# Substitutions in a helical minibinder against an HscB homolog

Target, the co-chaperone protein HscB homolog from Sutterellaceae: MSQKDYFSLLNQPQTFAVDLSSLEAVKNVLLQRLHPDRFVTASALEKRIAQQMSVQVNEAYRTLADDLLRAQYLCKLKGFDVNEHRPMPADFLMLQMQWHEALEACEQTGDEGARQRLFEEVKEHQRLLIASLRKAFDTDHDDKAAFEATRELMFVNKLITQIQH

Starting minibinder, 86 residues: MSEEEEEEENTAQAEEAIELLKKAVEKAKEAGPGQEELVFLLELFIKFLEINAPEVKEELLKEAKELLKLAKKRLAEYKKKEKKKQ

Modelled complex:
């Protein structure tokens, strides 16, 4: 029985770990076969379906190619809505507060060296979270840990964007 | 678009997919160009409906999958006959 998800659509295992080259290659092959040139003599319905499927292939690729979007999608498949209101662990909330205070200080003083050091600290935490996601989803099959790390990654990625802008 | 309008559109699309699969089965008997692309398109579309339209009646999707299996079998038989002619 085939899976009912983007992994199946793009012929990938349903795992957090992904071979990005394979994912891109499958997406490109599918888009080439869906190209309008292949359907010139087809019915209007076939052409409409081909256009619709091209959009869906790109959407699936965008979701699976990004670590955070892929983790969120895996959570969704397991019945967890990352957008539901749930308290974050207190120690993570404290860390977030410390990071935001450091960013405000960097902005008020114009200390670009401090901004770069903060960026590197948050990026290192991001790398650890991604490793934790891979372990929780693919090795331990620990859904609670996977869902928590996914939510933490959401906040970490937002902070990284704020630091760079 | 309301949820009711979205469900009606998805059901109509599933019924349209079934009609195309019936055509693919008939084209497999005739062995014409484009049969492989139609089978590919409809297989992909059935996966899409399974992902994004869970409200589509299971019986319609089951029928579409059975027609797809038959179309693929006939396409394989056509390819086998073409290889023997070469």
């Amino acid at each position: 029985m085939s899976q009912k998800d983007y992994f199946s659509l793009l012929n990938q295992p349903q795992t957090f770990a992904v071979d990005l080259s394979s994912l891109e290659a499958v997406k490109n092959v599918l888009l080439q076969r869906l190209h309008p040139d292949r359907f010139v003599t087809a019915s209007a319905l076939e052409k409409r379906i081909a256009q619709q499927m091209s959009v869906q292939v790109n959407e699936a690729y965008r979701t699976l190619a990004d670590d955070l979007l892929r983790a969120q999608y895996l959570c969704k498949l397991k019945g967890f809505d990352v957008n539901e209101h749930r308290p974050m662990p207190a120690d993570f909330l404290m860390l977030q507060m410390q990071w935001h205070e450091a960013l405000e200080a960097c902005e008020q003083t114009g200390d670009e060296g401090a901004r770069q050091r903060l960026f590197e600290e948050v990026k290192e935490h991001q790398r650890l979270l991604i490793a934790s996601l891979r372990k929780a989803f693919d090795t331990d099959h620990d859904d609670k840990a996977a869902f928590e790390a996914t939510r933490e990654l959401m906040f970490v990625n937002k902070l990284i964007t704020q630091i760079q802008h | 678009m309301s949820e009711e309008e979205e469900e009606e559109e998805n059901t109509a699309q599933a019924e349209e997919a079934i009609e195309l699969l019936k055509k693919a089965v008939e084209k497999a008997k005739e062995a014409g160009p484009g049969q492989e692309e139609l089978v590919f398109l409809l297989e992909l579309f059935i996966k899409f409906l399974e992902i994004n339209a869970p409200e589509v009646k299971e019986e319609l999707l089951k029928e579409a999958k059975e027609l797809l299996k038959l179309a693929k079998k006939r396409l394989a038989e056509y390819k086998k006959k073409e290889k023997k002619k070469q």

The target site was mostly helical, with a hydrophobic patch that included Leu9, Leu30, Leu34, Phe39, Ile49 and Met53, bordered by the charged Lys4, Arg33, Arg38, Glu46 and Arg48. The starting binder laid helix 2 across this patch, with further contacts from helix 1.

All structures and changes in binding described here were computed, and none was measured. Each candidate carried one substitution and was compared with the template, the best design up to that point.

## The middle and end of helix 2

The first candidate carried F45Q, and predicted binding was unchanged. Glutamine lay against target Ile49 and Met53, as phenylalanine had, suggesting that these contacts did not require an aromatic ring. The starting design remained the template.

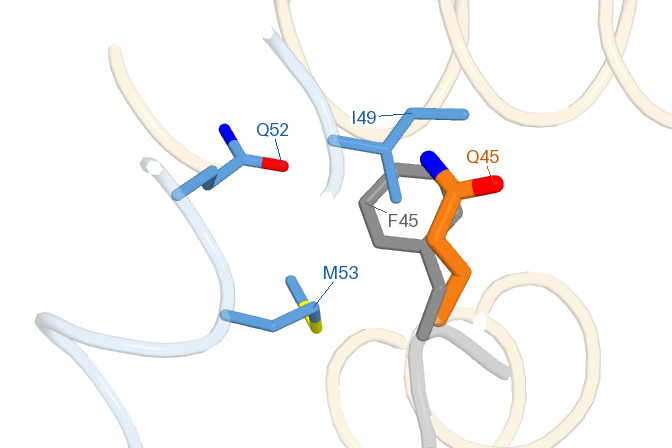
F45Q beside target Ile49, Gln52 and Met53, with the old side chain in gray, the new one in orange and target residues in blue. In every panel, a dashed line is a polar contact in that particular model; some don't hold up in repeat predictions, and the text doesn't count them.

With L44K, the modelled interface deteriorated sharply. Binder Leu44 had rested on target Leu9, Leu34 and Met53, whereas the lysine variant could not be placed reliably on the target. The cost of burying a charge among nonpolar side chains was the likely cause, and leucine was retained.

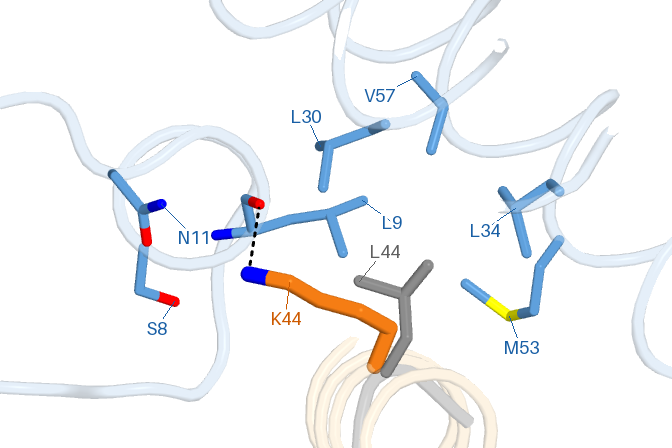
L44K among target Leu9, Leu30, Leu34, Met53 and Val57.

N52D improved predicted binding and was carried forward. Both asparagine and aspartate only grazed target Gln56, so direct contact did not explain the gain. Elsewhere, binder Phe48 reached target Leu9 and Val57, and binder Glu37 met target Phe39, although binder Leu20, Leu38 and Leu44 lost some packing. Helix 2 may have settled more favorably on the patch.

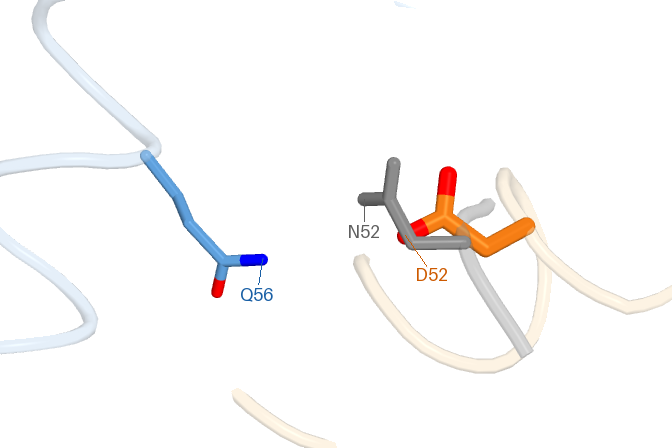
N52D next to target Gln56.

L41Y made the modelled interaction weaker. In the template, binder Leu41 fitted against target Glu46, Ile49 and Ala50; tyrosine met target Leu34 and Phe39 instead. On helix 3, binder Glu63 and Glu66 also lost contacts. The larger ring apparently could not occupy the leucine's space, and the substitution was dropped.

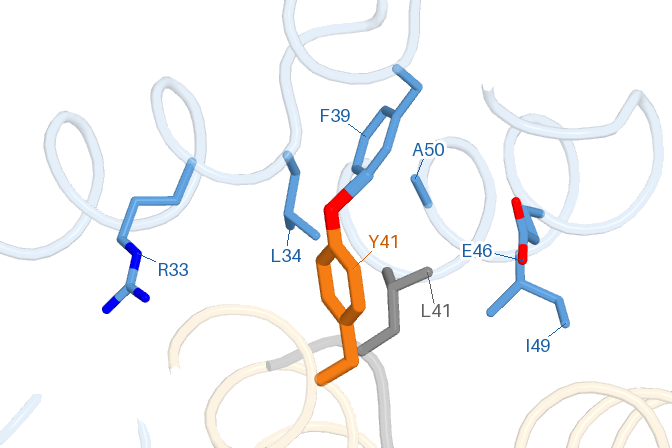
L41Y with target Leu34, Phe39, Glu46, Ile49 and Ala50.

## Helix 3 opposite target Arg48

E63H was predicted to be tolerated, without benefit, and was not adopted. Histidine preserved the glutamate's packing against target Ile49 and its hydrogen bond to target Gln52, but gave up the salt bridge to target Arg48. Either that ion pair contributed little, or a new contact between binder Leu67 and target Ile49 compensated.

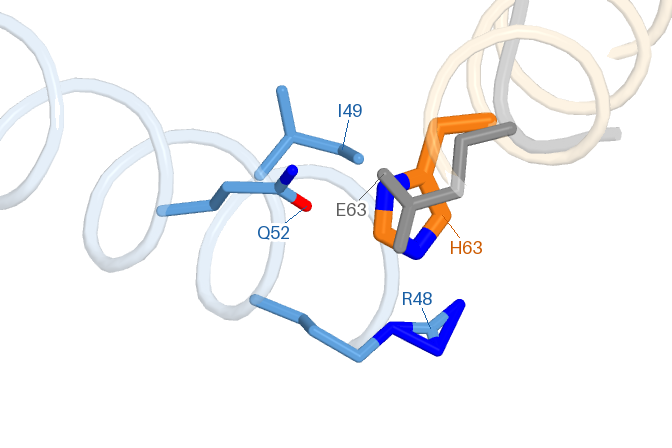
E63H facing target Arg48, Ile49 and Gln52.

## The nonpolar face of helix 2

Predicted binding was reduced by F40Q. The ring of binder Phe40 had covered target Leu30, Arg33 and Leu34, while glutamine made only glancing contact with target Arg33 and Arg38. A smaller, polar side chain presumably left the two target leucines less well buried, and Phe40 stayed in the template.

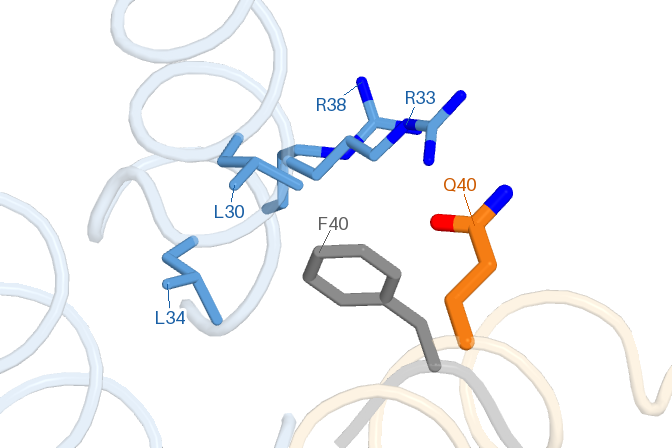
F40Q near target Leu30, Arg33, Leu34 and Arg38.

The next candidate, L41F, weakened the modelled interaction and was set aside. Phenylalanine kept contact with target Ile49 and Ala50 and added Leu34 and Phe39, but left Glu46. Meanwhile, binder Glu37 lost its salt bridge to target Arg38, and binder Phe45 and Phe48 separated from target Ile49 and Met53, respectively. Together with L41Y, this suggested that an aromatic ring here gained local contacts at the expense of the surrounding fit.

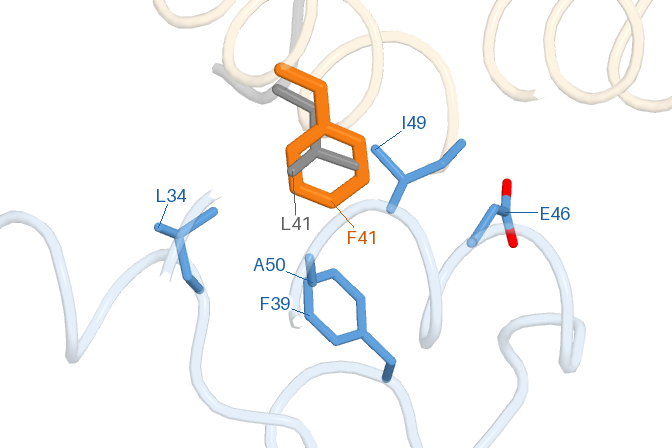
L41F amid target Leu34, Phe39, Glu46, Ile49 and Ala50.

F48N was predicted to be damaging. Binder Phe48 had spanned target Leu9, Met53, Gln56 and Val57, of which asparagine reached only Met53 and Gln56. Some helix 3 contacts disappeared as well. The short amide probably could not replace the ring's broad hydrophobic surface, and the template was kept.

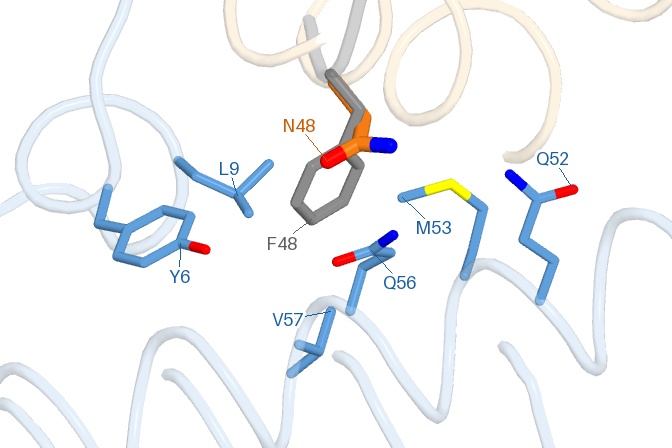
F48N with target Leu9, Met53, Gln56 and Val57.

## The periphery of the interface

L70R, on helix 3, left predicted binding about the same and was not retained. Leucine had touched target Leu45 and Glu46, whereas arginine found no lasting partner, despite a charge complementary to the glutamate's. Binder Glu63 also lost contacts, but Leu20 and Leu21 on helix 1 came against target Ile49. The flanking helices may have traded contacts at little net cost.

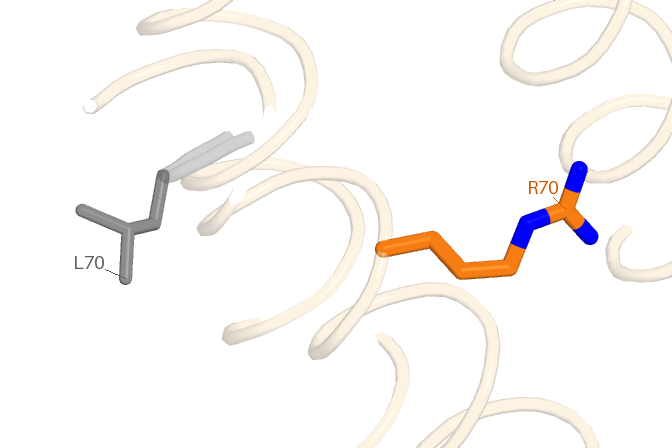
L70R, with the old binder superimposed on the new pose and no target residue near enough to draw.

After E36Q, the modelled interaction was neither stronger nor weaker. Glutamate and glutamine at this helix 2 position both merely brushed target Arg33, so the negative charge appeared to contribute little. The template did not change.

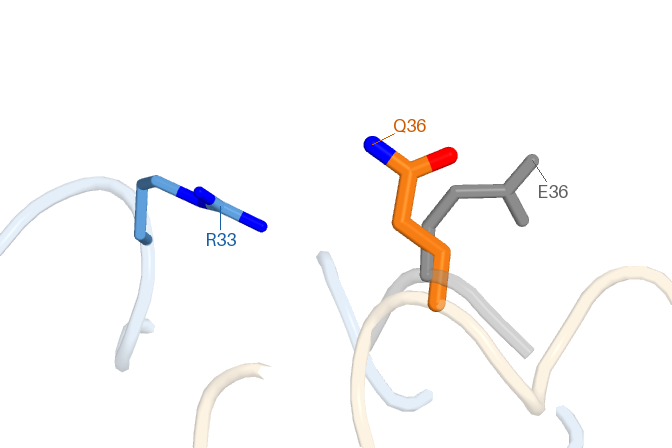
E36Q beside target Arg33.

## Helix 2 from target Lys4 to Met53

The modelled interface deteriorated greatly with I51H. Binder Ile51 had nestled against target Lys4, Asp5, Tyr6 and Leu9. Histidine kept the loop residues Lys4 and Asp5 but lost the helical Tyr6 and Leu9. A flat, polar imidazole was probably a poor match for this nonpolar corner, and isoleucine was retained.

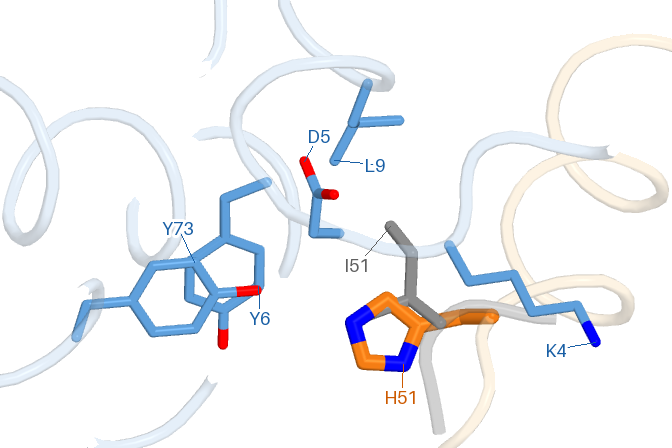
I51H with target Lys4, Asp5, Tyr6, Leu9 and Tyr73.

F45Q, now made on the template containing N52D, was predicted to be advantageous and was carried forward. Glutamine stayed against target Met53 but gave up the phenylalanine's contact with target Ile49. Binder Leu38 regained target Glu46, and binder Leu67 took over from Glu66 and Leu70 against target Leu45. Removing the ring may have let neighboring side chains seat better. Because the same substitution had been neutral in the starting design, its benefit seemed to depend on binder Asp52, although the contacts did not show why.

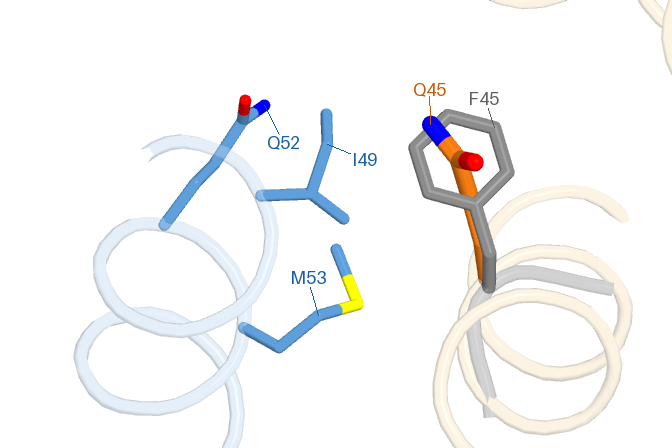
F45Q in the N52D template, with target Ile49, Gln52 and Met53.

## Outlying positions on helices 3 and 1

Y78W had no appreciable effect on predicted binding. Neither tyrosine nor tryptophan engaged the target consistently from this part of helix 3, so the larger ring presumably had no target surface to bury. The substitution was not kept.

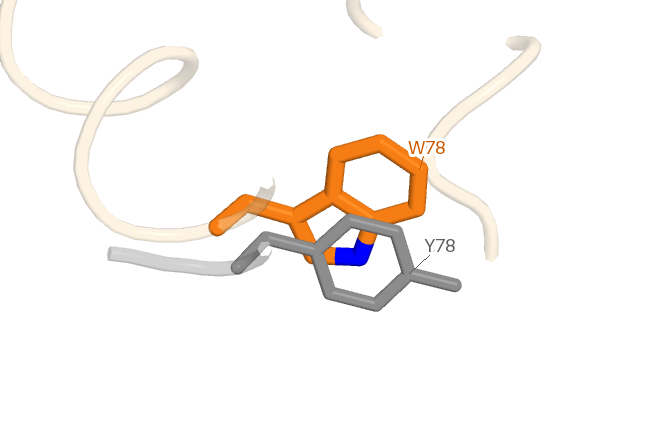
Y78W, with no target residue close enough to be shown.

K23E, on helix 1, made the modelled interaction much weaker and was discarded. Lysine had no persistent contact with the target, and glutamate only skimmed target Leu45, so the contacts did not account for the large loss. One possibility was that reversing the charge created longer-range repulsion with acidic residues such as target Glu46.

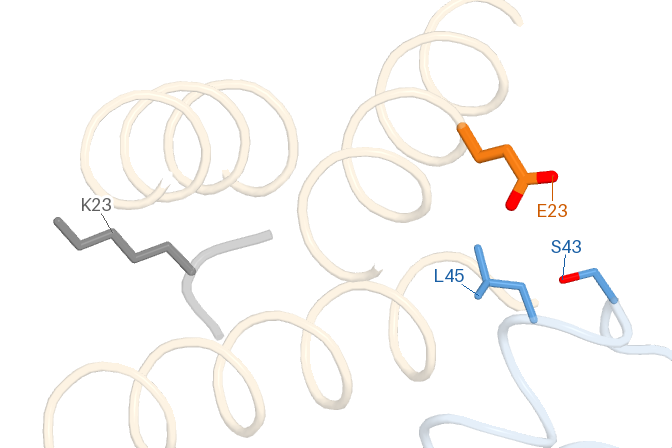
K23E near target Ser43 and Leu45, with the old binder superimposed on the new pose.

## The start of helix 2

With E37D, predicted binding was reduced. Aspartate maintained the glutamate's salt bridge to target Arg38 and its contact with target Phe39, and added a bridge to target Arg33. However, binder Glu63, Leu67 and Leu70 lost their respective contacts with target Arg48, Leu45 and Glu46, and binder Lys65 approached the like charge of target Lys4. The shorter side chain may have drawn the binder into a less favorable position. Glutamate was retained.

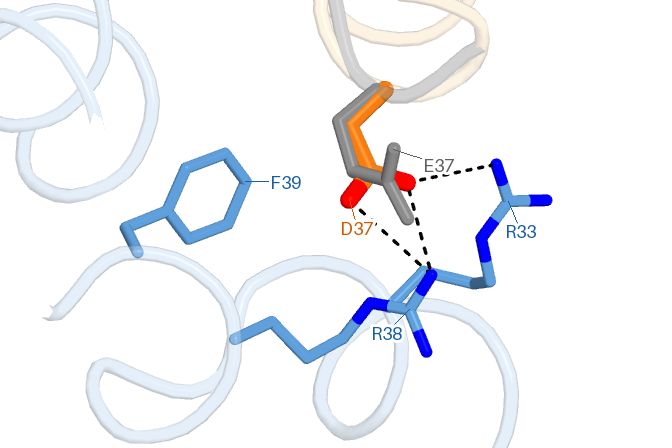
E37D facing target Arg33, Arg38 and Phe39.

L38R was predicted to be damaging and was not adopted. Arginine lay against target Glu46, as leucine had, and also formed a salt bridge with it, while binder Asp52 gained a hydrogen bond to target Tyr6. Yet the same helix 3 contacts were lost as with E37D. In both candidates, a new ion pair apparently failed to offset disruption along that flank.

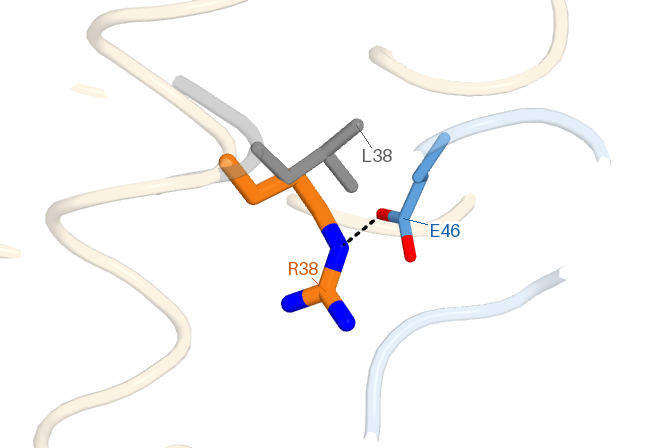
L38R next to target Glu46.

## The resulting interface

The best design combined N52D and F45Q, and its predicted binding was greatly improved over that of the starting design. Its interface was modelled with confidence.

Final sequence: MSEEEEEEENTAQAEEAIELLKKAVEKAKEAGPGQEELVFLLELQIKFLEIDAPEVKEELLKEAKELLKLAKKRLAEYKKKEKKKQ

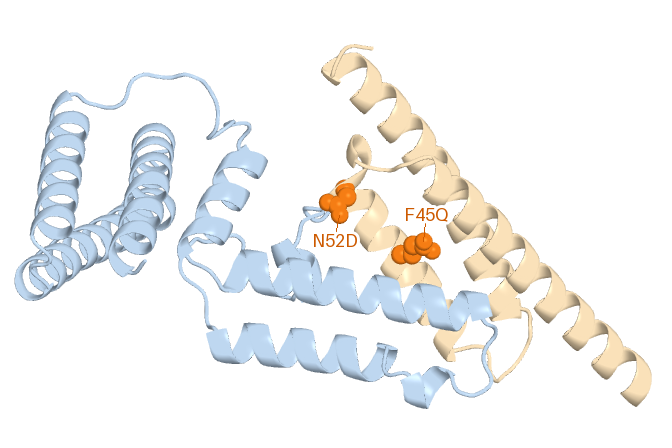
The whole final complex, with the target in pale blue, the binder in pale orange and the F45Q and N52D side chains as orange spheres.

The predictions favored a binder that presented a closely fitted hydrophobic face on helix 2. Binder Phe40 supplied an aromatic ring over target Leu30 and Leu34, and binder Phe48 another across target Leu9, Met53 and Val57. Aliphatic side chains suited the other central positions: binder Leu41 against target Ile49 and Ala50, binder Leu44 against target Leu34 and Met53, and binder Ile51 against target Tyr6 and Leu9.

Beside this face, the predictions favored aspartate at binder position 52 and, in its presence, glutamine at 45. They also favored keeping binder Glu37 paired with target Arg38, binder Leu38 against target Glu46, and binder Lys23 despite its lack of a steady partner. Helix 3 added packing and salt bridges, from binder Glu63 to target Arg48 and from binder Arg74 to target Glu46, although binder positions 63 and 70 each tolerated a substitution, as did 36 and 78.

The binder changes disfavored in the models were polar or charged replacements at 40, 44, 48 and 51, aromatic rings at 41, and charge reversal at 23. Extra salt bridges from positions 37 and 38 accompanied weaker predicted binding, so a new contact was best judged together with what the rest of the interface gave up.